The surface this nanobody covers is part β-strand and part helix, with hydrophobic side chains lying among charged ones. It belongs to an anti-anti-sigma regulatory factor from Jiangella. Every structure and every change in binding discussed here is computed rather than measured.

The target sequence: MSNDVAVQARDFGGCTILTVPGDLDAALADEIRWAASAAESRHVVVDLGRAGSVEPLAATVLVGLHQRIHARGGGVCVVTRDLGVRAQLERSAAGPAPRCYTEIGDALEASMSERQAGLARLA

The starting nanobody, our binder: QWQLVESGGGLVQAGGSLRLSCTASGFISDNTIMGWYRQTAGNEREWVAFITGSGKTHYADSVKGRFTISRDNAKNTVYLQMNSLKPEDTAVYYCAAYDHRTPESSWGQGTPVTVSS

Here is the predicted structure of the unmutated complex.
């Protein structure tokens, strides 16, 4: 199932939404990293709504992506209803961690508000 | 692929009201997010409001309490009621839609709103 479907990237409101097709393993985490780099976006939402688990190495990759983007004024928001997934991401962080939301609307609001605050500073 | 058509823009005095409409040509479902964005010359589009398929609304801080987003799924239409308009609300307003079934977000052509002091 997960090995037949790729991460899907979509733009909405100046933010990049990356939809993960199932459990987050190391291969899908690399796809997320590639997609975020290709989009050149500082404001990324990773939708893990279909994931029931996250491999520890995959969580580390995702946290690392967040920290690199965070250092440049952006970040990663994560959509998940799974408390285990949230806990794994939080345990993997030795610094700023991605913020987790149960619904995509809340993640998008947070991401777009952060982007908008950045645009106001440049004006 | 959707086409989005905005309408309702125009010239209005500060303190006034306008209602924008956006009609989608494609299928709208409980998973479709629709929203409004605005842009002034030389700047990036900024989000204004969006509404999820379940009806939950989200607003930028600059418009909270003044703007109301709503949707009519039977008409494939989203509305933006803009009250207590200020000159800084002057922009081209764009409708956008997101659904995981489409390859990219769709944007309308924009409807200009001018708020005079």
């Amino acid at each position: 199932m997960s090995n037949d479907v790729a991460v899907q990237a979509r733009d909405f409101g100046g933010c990049t939404i990356l939809t993960v097709p199932g459990d987050l393993d190391a291969a899908l985490a690399d796809e997320i990293r590639w997609a975020a780099s290709a989009a050149e976006s500082r404001h990324v939402v990773v939708d893990l709504g279909r994931a029931g688990s996250v491999e520890p190495l995959a969580a580390t990759v995702l946290v690392g992506l967040h920290q690199r983007i965070h250092a440049r004024g952006g970040g990663v928001c994560v959509v998940t209803r799974d408390l285990g997934v949230r806990a794994q991401l939080e345990r993997s962080a030795a610094g700023p961690a991605p913020r987790c939301y149960t619904e995509i609307g809340d993640a998008l609001e947070a991401s777009m508000s952060e982007r908008q605050a950045g645009l106001a500073r440049l004006a | 692929q959707w086409q989005l058509v905005e309408s309702g823009g125009g010239l209005v005095q500060a303190g006034g009201s306008l209602r924008l409409s956006c009609t989608a040509s494609g299928f709208i479902s409980d998973n479709t997010i629709m929203g409004w964005y605005r842009q002034t010359a030389g700047n990036e589009r900024e989000w204004v409001a969006f509404i999820t398929g379940s009806g939950k609304t989200h607003y930028a801080d600059s418009v909270k309490g003044r703007f109301t987003i709503s949707r009519d799924n039977a008409k494939n239409t989203v509305y933006l009621q803009m009250n207590s308009l200020k000159p800084e609300d002057t922009a081209v307003y764009y409708c956008a839609a997101y659904d995981h079934r489409t390859p990219e977000s769709s944007w309308g052509q924009g409807t200009p709103v001018t708020v005079s002091s």

Numbering runs sequentially along each chain, without an antibody scheme. Each candidate is made from the best binder so far, the incumbent, and compared with it.

If you try P103V in CDR3, what outcome for binding do you anticipate? A predicted improvement. Proline only grazes the target's Arg10, whereas valine rests against target Gln8, Arg10 and Thr19 and makes a backbone hydrogen bond to that arginine. Valine probably suits these strands because it offers a branched side chain and the backbone NH that proline lacks. Nearby, binder His100 gains contact with target Ile104, and binder Arg101 a backbone hydrogen bond to target Arg50. This candidate becomes the incumbent.

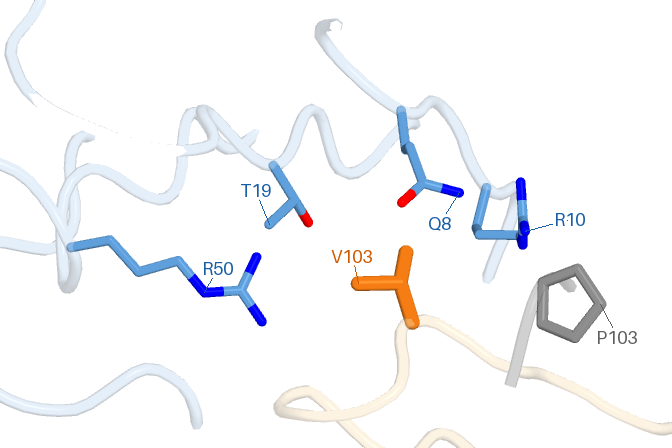
P103V beside target Gln8, Arg10 and Thr19, with the old binder laid onto the new pose, the old side chain gray, the new one orange and target residues blue. These views use one predicted model apiece and draw its polar contacts as dashes; the text counts only contacts that most of the models share.

How would you rate N31F, in CDR1, as a modification? Neutral, by prediction. Neither asparagine nor phenylalanine keeps steady contact with the target, and the incumbent stays.

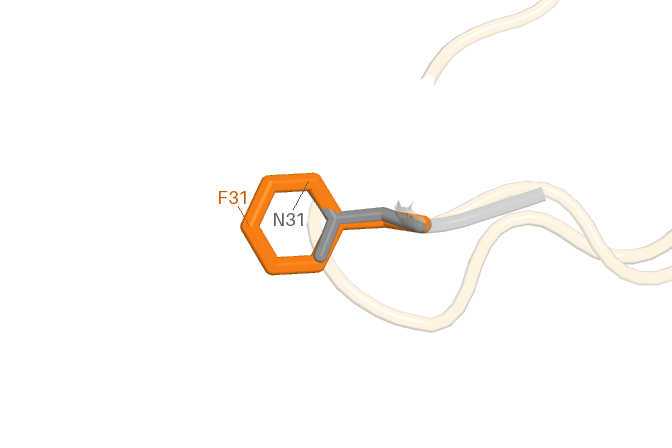
N31F, with no target residue close enough to draw.

Is V103G a neutral change as far as binding goes? No, it is predicted to be detrimental. Glycine keeps the backbone bond to target Arg10 but gives up valine's packing, and binder Tyr98 loses its hydrogen bond to target Thr19. The side chain therefore seems to matter beyond the backbone bond, and valine stays.

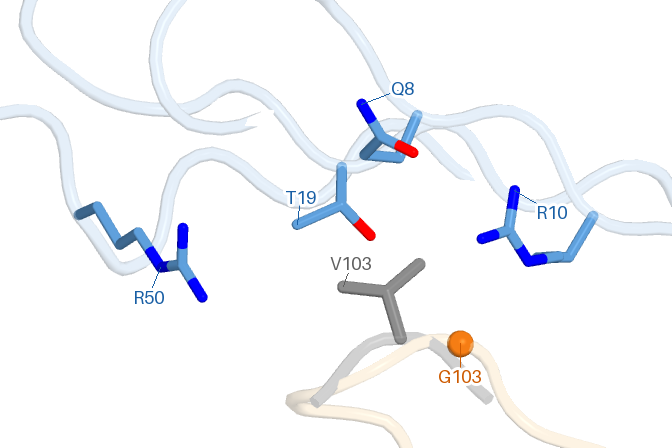
V103G beside target Gln8, Arg10 and Thr19.

What do you anticipate from K56R/V103G/S105D? A large predicted decline. In CDR2, arginine preserves lysine's salt bridge to target Asp106. Gly103 now loses even the backbone bond to target Arg10, while binder Asp105 brushes target Asp11, where like charges may repel. The binder's Arg45 also loses its bond to target Arg115. The drop exceeds that of V103G alone, but we cannot divide the difference between the other two mutations.

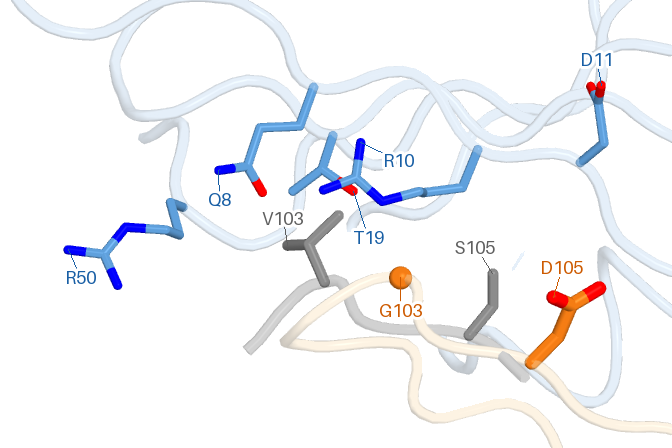
V103G and S105D near target Gln8, Arg10, Asp11 and Thr19.

How would you rate F50Q/H58K/Y98A? Very harmful, by prediction. In the incumbent, Phe50 and His58 of CDR2 lie against the target helix around Gly105 and Glu109, and Tyr98 of CDR3 covers target Arg10, Phe12 and Ile17. The candidate cannot be placed reliably, so there are no new contacts to read. Losing three interface rings together is a plausible cause.

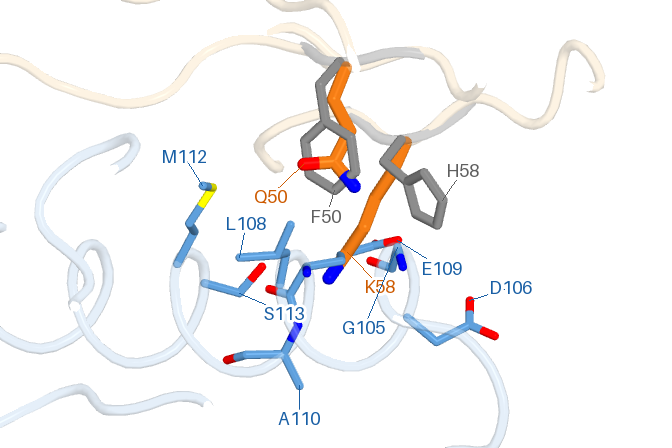
F50Q and H58K laid onto the incumbent's pose, near target Gly105, Leu108, Glu109 and Met112.

Is H58T neutral for binding? Yes, as modelled. Threonine still touches target Glu109 but loses histidine's hydrogen bond to it and the contact with target Gly105. New interactions may compensate, including a salt bridge from binder Lys56 to that glutamate. The incumbent stays.

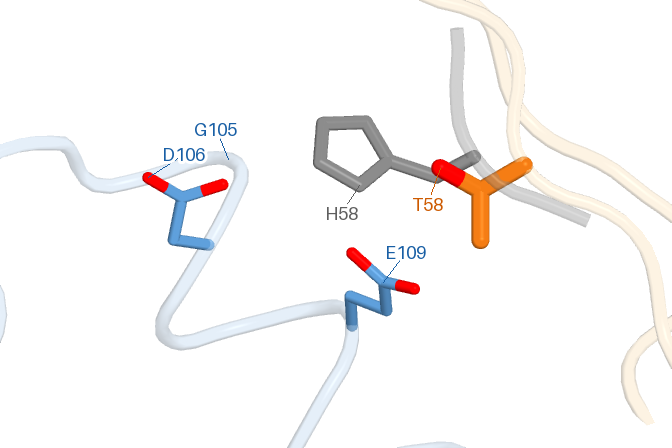
H58T beside target Gly105, Asp106 and Glu109.

If you try N31F/M34I/H58Y, what do you expect? A predicted improvement. The two CDR1 positions have no steady target contact before or after. Tyr58 trades histidine's hydrogen bond to target Glu109 for bonds to both the backbone and side chain of target Asp106, while its ring lies along the helix. Tyrosine's longer reach is a plausible explanation, although M34I is never tested separately. All three mutations carry forward.

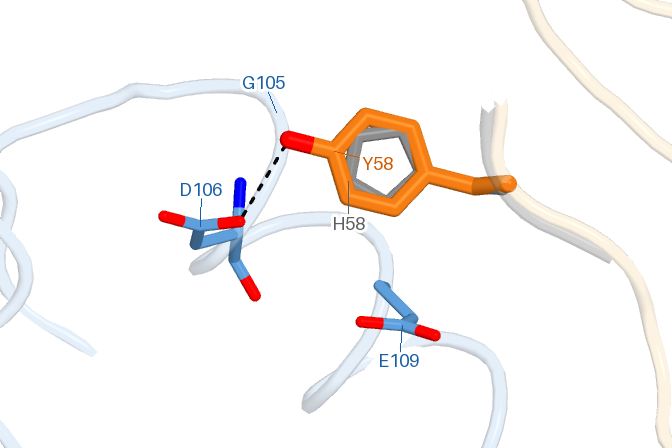
H58Y beside target Gly105, Asp106 and Glu109.

How do you rate I33L/Y58H/V103G? Harmful, the prediction says. In CDR1, Ile33 rests on target Phe12, whereas leucine merely skims target Gly105 and Leu108. His58 bonds to target Glu109 again instead of Asp106, and Gly103 sheds valine's packing. V103G is already unfavorable alone, so the cost of the others is unclear.

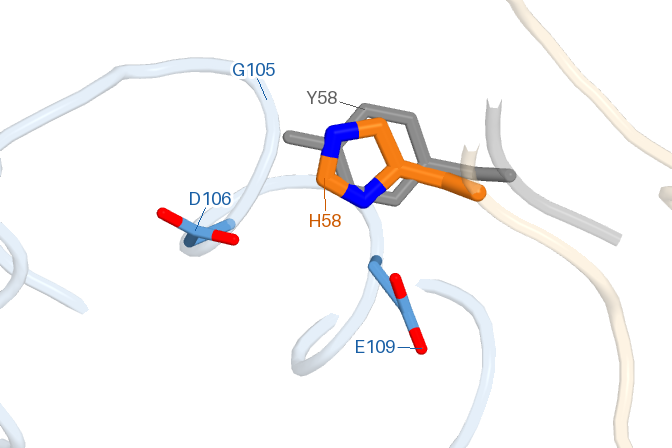
Y58H beside target Gly105, Asp106 and Glu109.

Is H100V, in CDR3, a neutral change? Yes, by prediction. Valine keeps histidine's contact with target Ile104 and adds a backbone hydrogen bond to target Arg50, with no evident benefit. Either side chain seems adequate, and His100 stays.

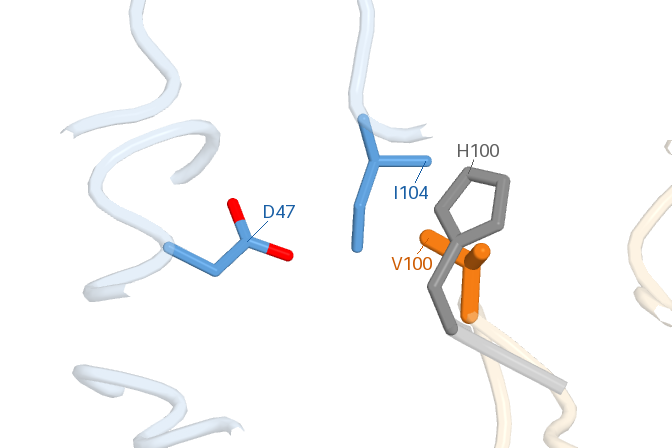
H100V near target Asp47 and Ile104.

What outcome do you anticipate for I33Y/F50T/S105Y? A large predicted decline. The incumbent's Ile33 meets target Phe12, its Phe50 covers target Leu108 and Met112, and its Ser105 lightly touches target Arg10 and Asp11. No dependable pose emerges for the candidate. A small polar residue may cover that hydrophobic patch poorly, or the tyrosines may crowd the interface, but contacts cannot settle it.

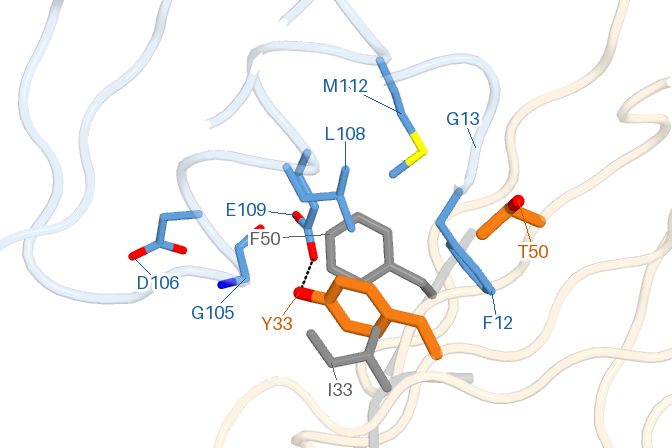
I33Y and F50T with target Phe12, Leu108, Glu109 and Met112.

How would you rate A97K, in CDR3? Neutral, as computed. Alanine and lysine both only graze target Phe12, and the added charge finds no target partner. The incumbent stays.

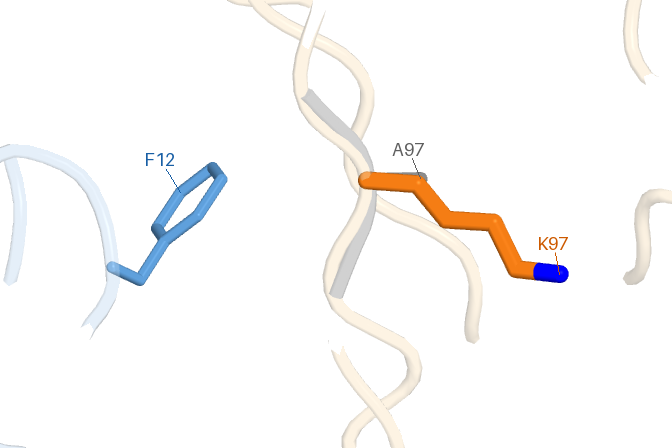
A97K near target Phe12.

Is Y58W/Y98N/R101Y neutral as far as binding goes? No, it is predicted to be strongly detrimental. Trp58 stays on the helix but loses the bond to the backbone of target Asp106. Asn98 bonds to the backbone of target Asp11 but abandons target Phe12, Ile17 and Thr19, and Tyr101 loses arginine's link to target Arg50. The pose shifts, and the framework's bonds to target Arg115 disappear. Lost hydrophobic cover may contribute, though no mutation is isolated.

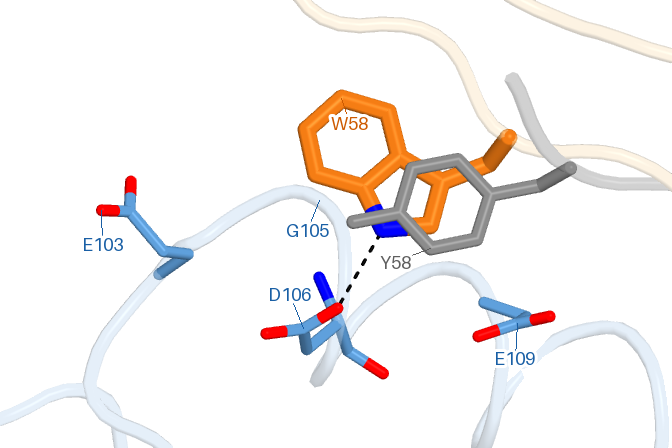
Y58W beside target Glu103, Gly105, Asp106 and Glu109.

If you try I28L/F50L/A97K, what do you anticipate? A predicted improvement. Position 28 in CDR1 has no steady target contact either way, and position 97 still only brushes target Phe12. Where Phe50 lies along the helix, Leu50 spans target Phe12 and Met112. Binder Ile33 now reaches target Leu108, and binder Tyr98 reaches target Ile104. Perhaps the smaller hydrophobic residue lets its neighbors settle closer, but the credit belongs to the set, and all three carry forward.

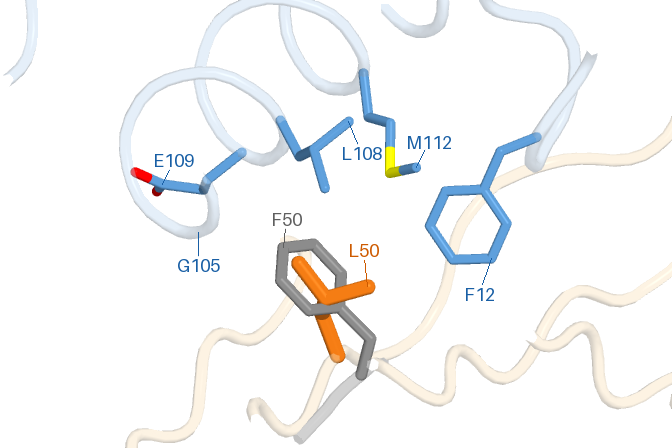
F50L among target Phe12, Leu108, Glu109 and Met112.

How do you rate Y58N/Y98F/R101S? Harmful, as modelled. Asn58 touches only target Glu109, losing the bonds to target Asp106. Phe98 keeps tyrosine's packing but, lacking the hydroxyl, loses the bond to target Thr19. Ser101 preserves the backbone bond to target Arg50, so the lost tyrosine interactions are the likelier explanation.

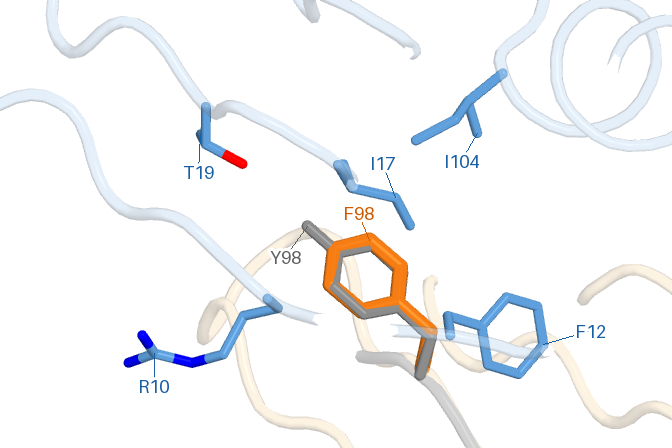
Y98F among target Arg10, Phe12, Ile17, Thr19 and Ile104.

Is G35K/K97G/S105D a neutral change? No, it is expected to be strongly detrimental. In CDR1, Gly35 hardly meets target Phe12, while lysine bonds to its backbone and presses against both it and target Met112. Yet binder Leu50 and Tyr37 lose their respective contacts with those residues, which suggests crowding. Position 97 remains marginal, and Asp105 loses serine's bond to the backbone of target Asp11 while bringing like charges together.

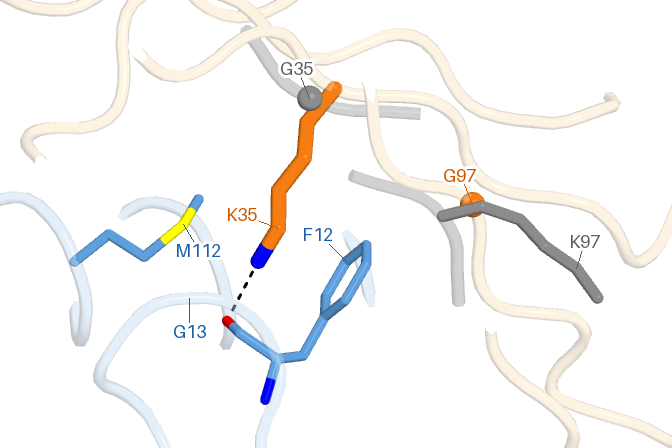
G35K and K97G near target Phe12, Gly13 and Met112.

What do you anticipate from Y58H/Y98S/V103I? A large predicted decline. His58 bonds to target Glu103 and Glu109 instead of Asp106. Of tyrosine's broad contacts, Ser98 retains only target Phe12, and Ile103 loses valine's hold on the strands entirely. The pose shifts, and binder Lys56 loses its salt bridge to target Asp106. With so much moving, we cannot tell whether isoleucine itself fits poorly.

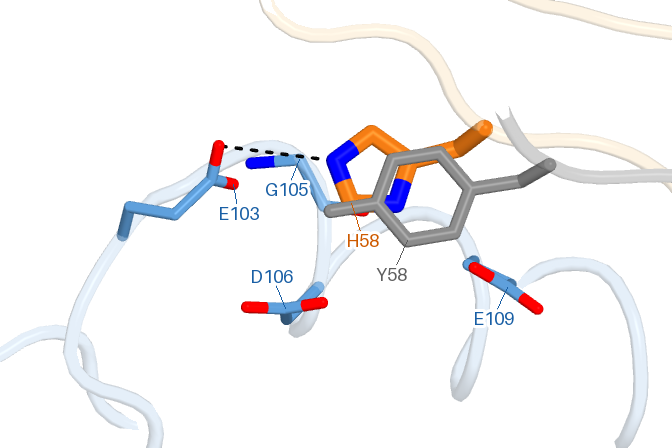
Y58H beside target Glu103, Gly105, Asp106 and Glu109.

The best design overall is the incumbent carrying I28L/N31F/M34I/F50L/H58Y/A97K/P103V. It is predicted to bind far better than the starting nanobody, and its interface is modelled with confidence.

Its sequence: QWQLVESGGGLVQAGGSLRLSCTASGFLSDFTIIGWYRQTAGNEREWVALITGSGKTYYADSVKGRFTISRDNAKNTVYLQMNSLKPEDTAVYYCAKYDHRTVESSWGQGTPVTVSS

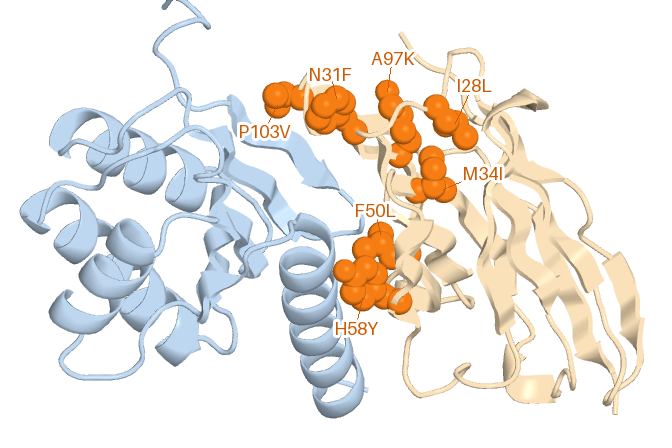
The whole final complex, with the target pale blue, the binder pale orange and side chains that differ from the start as orange spheres.

So what does this target want from a binder? On the strands, the predictions favor valine at binder position 103, which combines packing with a backbone bond to target Arg10 and is the one preference isolated by single mutations. They also favor Tyr98, with its ring over target Phe12 and Ile17 and a hydrogen bond to target Thr19. Every candidate replacing it fares worse, though always alongside other mutations.

Between strand and helix, the favored binders place hydrophobic Ile33 and Leu50 against the patch formed by target Phe12, Leu108 and Met112. On the helix, they use Tyr58 and Lys56 to engage target Asp106, while framework Tyr37 and residues 44 to 47 cover the target's stretch from Glu109 to Leu119. Binder positions 31, 97 and 100 tolerate the single mutations tried.

The predictions argue against glycine or proline at binder position 103. More tentatively, since the evidence comes from combinations, they also argue against polar residues at 50, small residues at 98, lysine at 35 and aspartate at 105, beside the target's Asp11.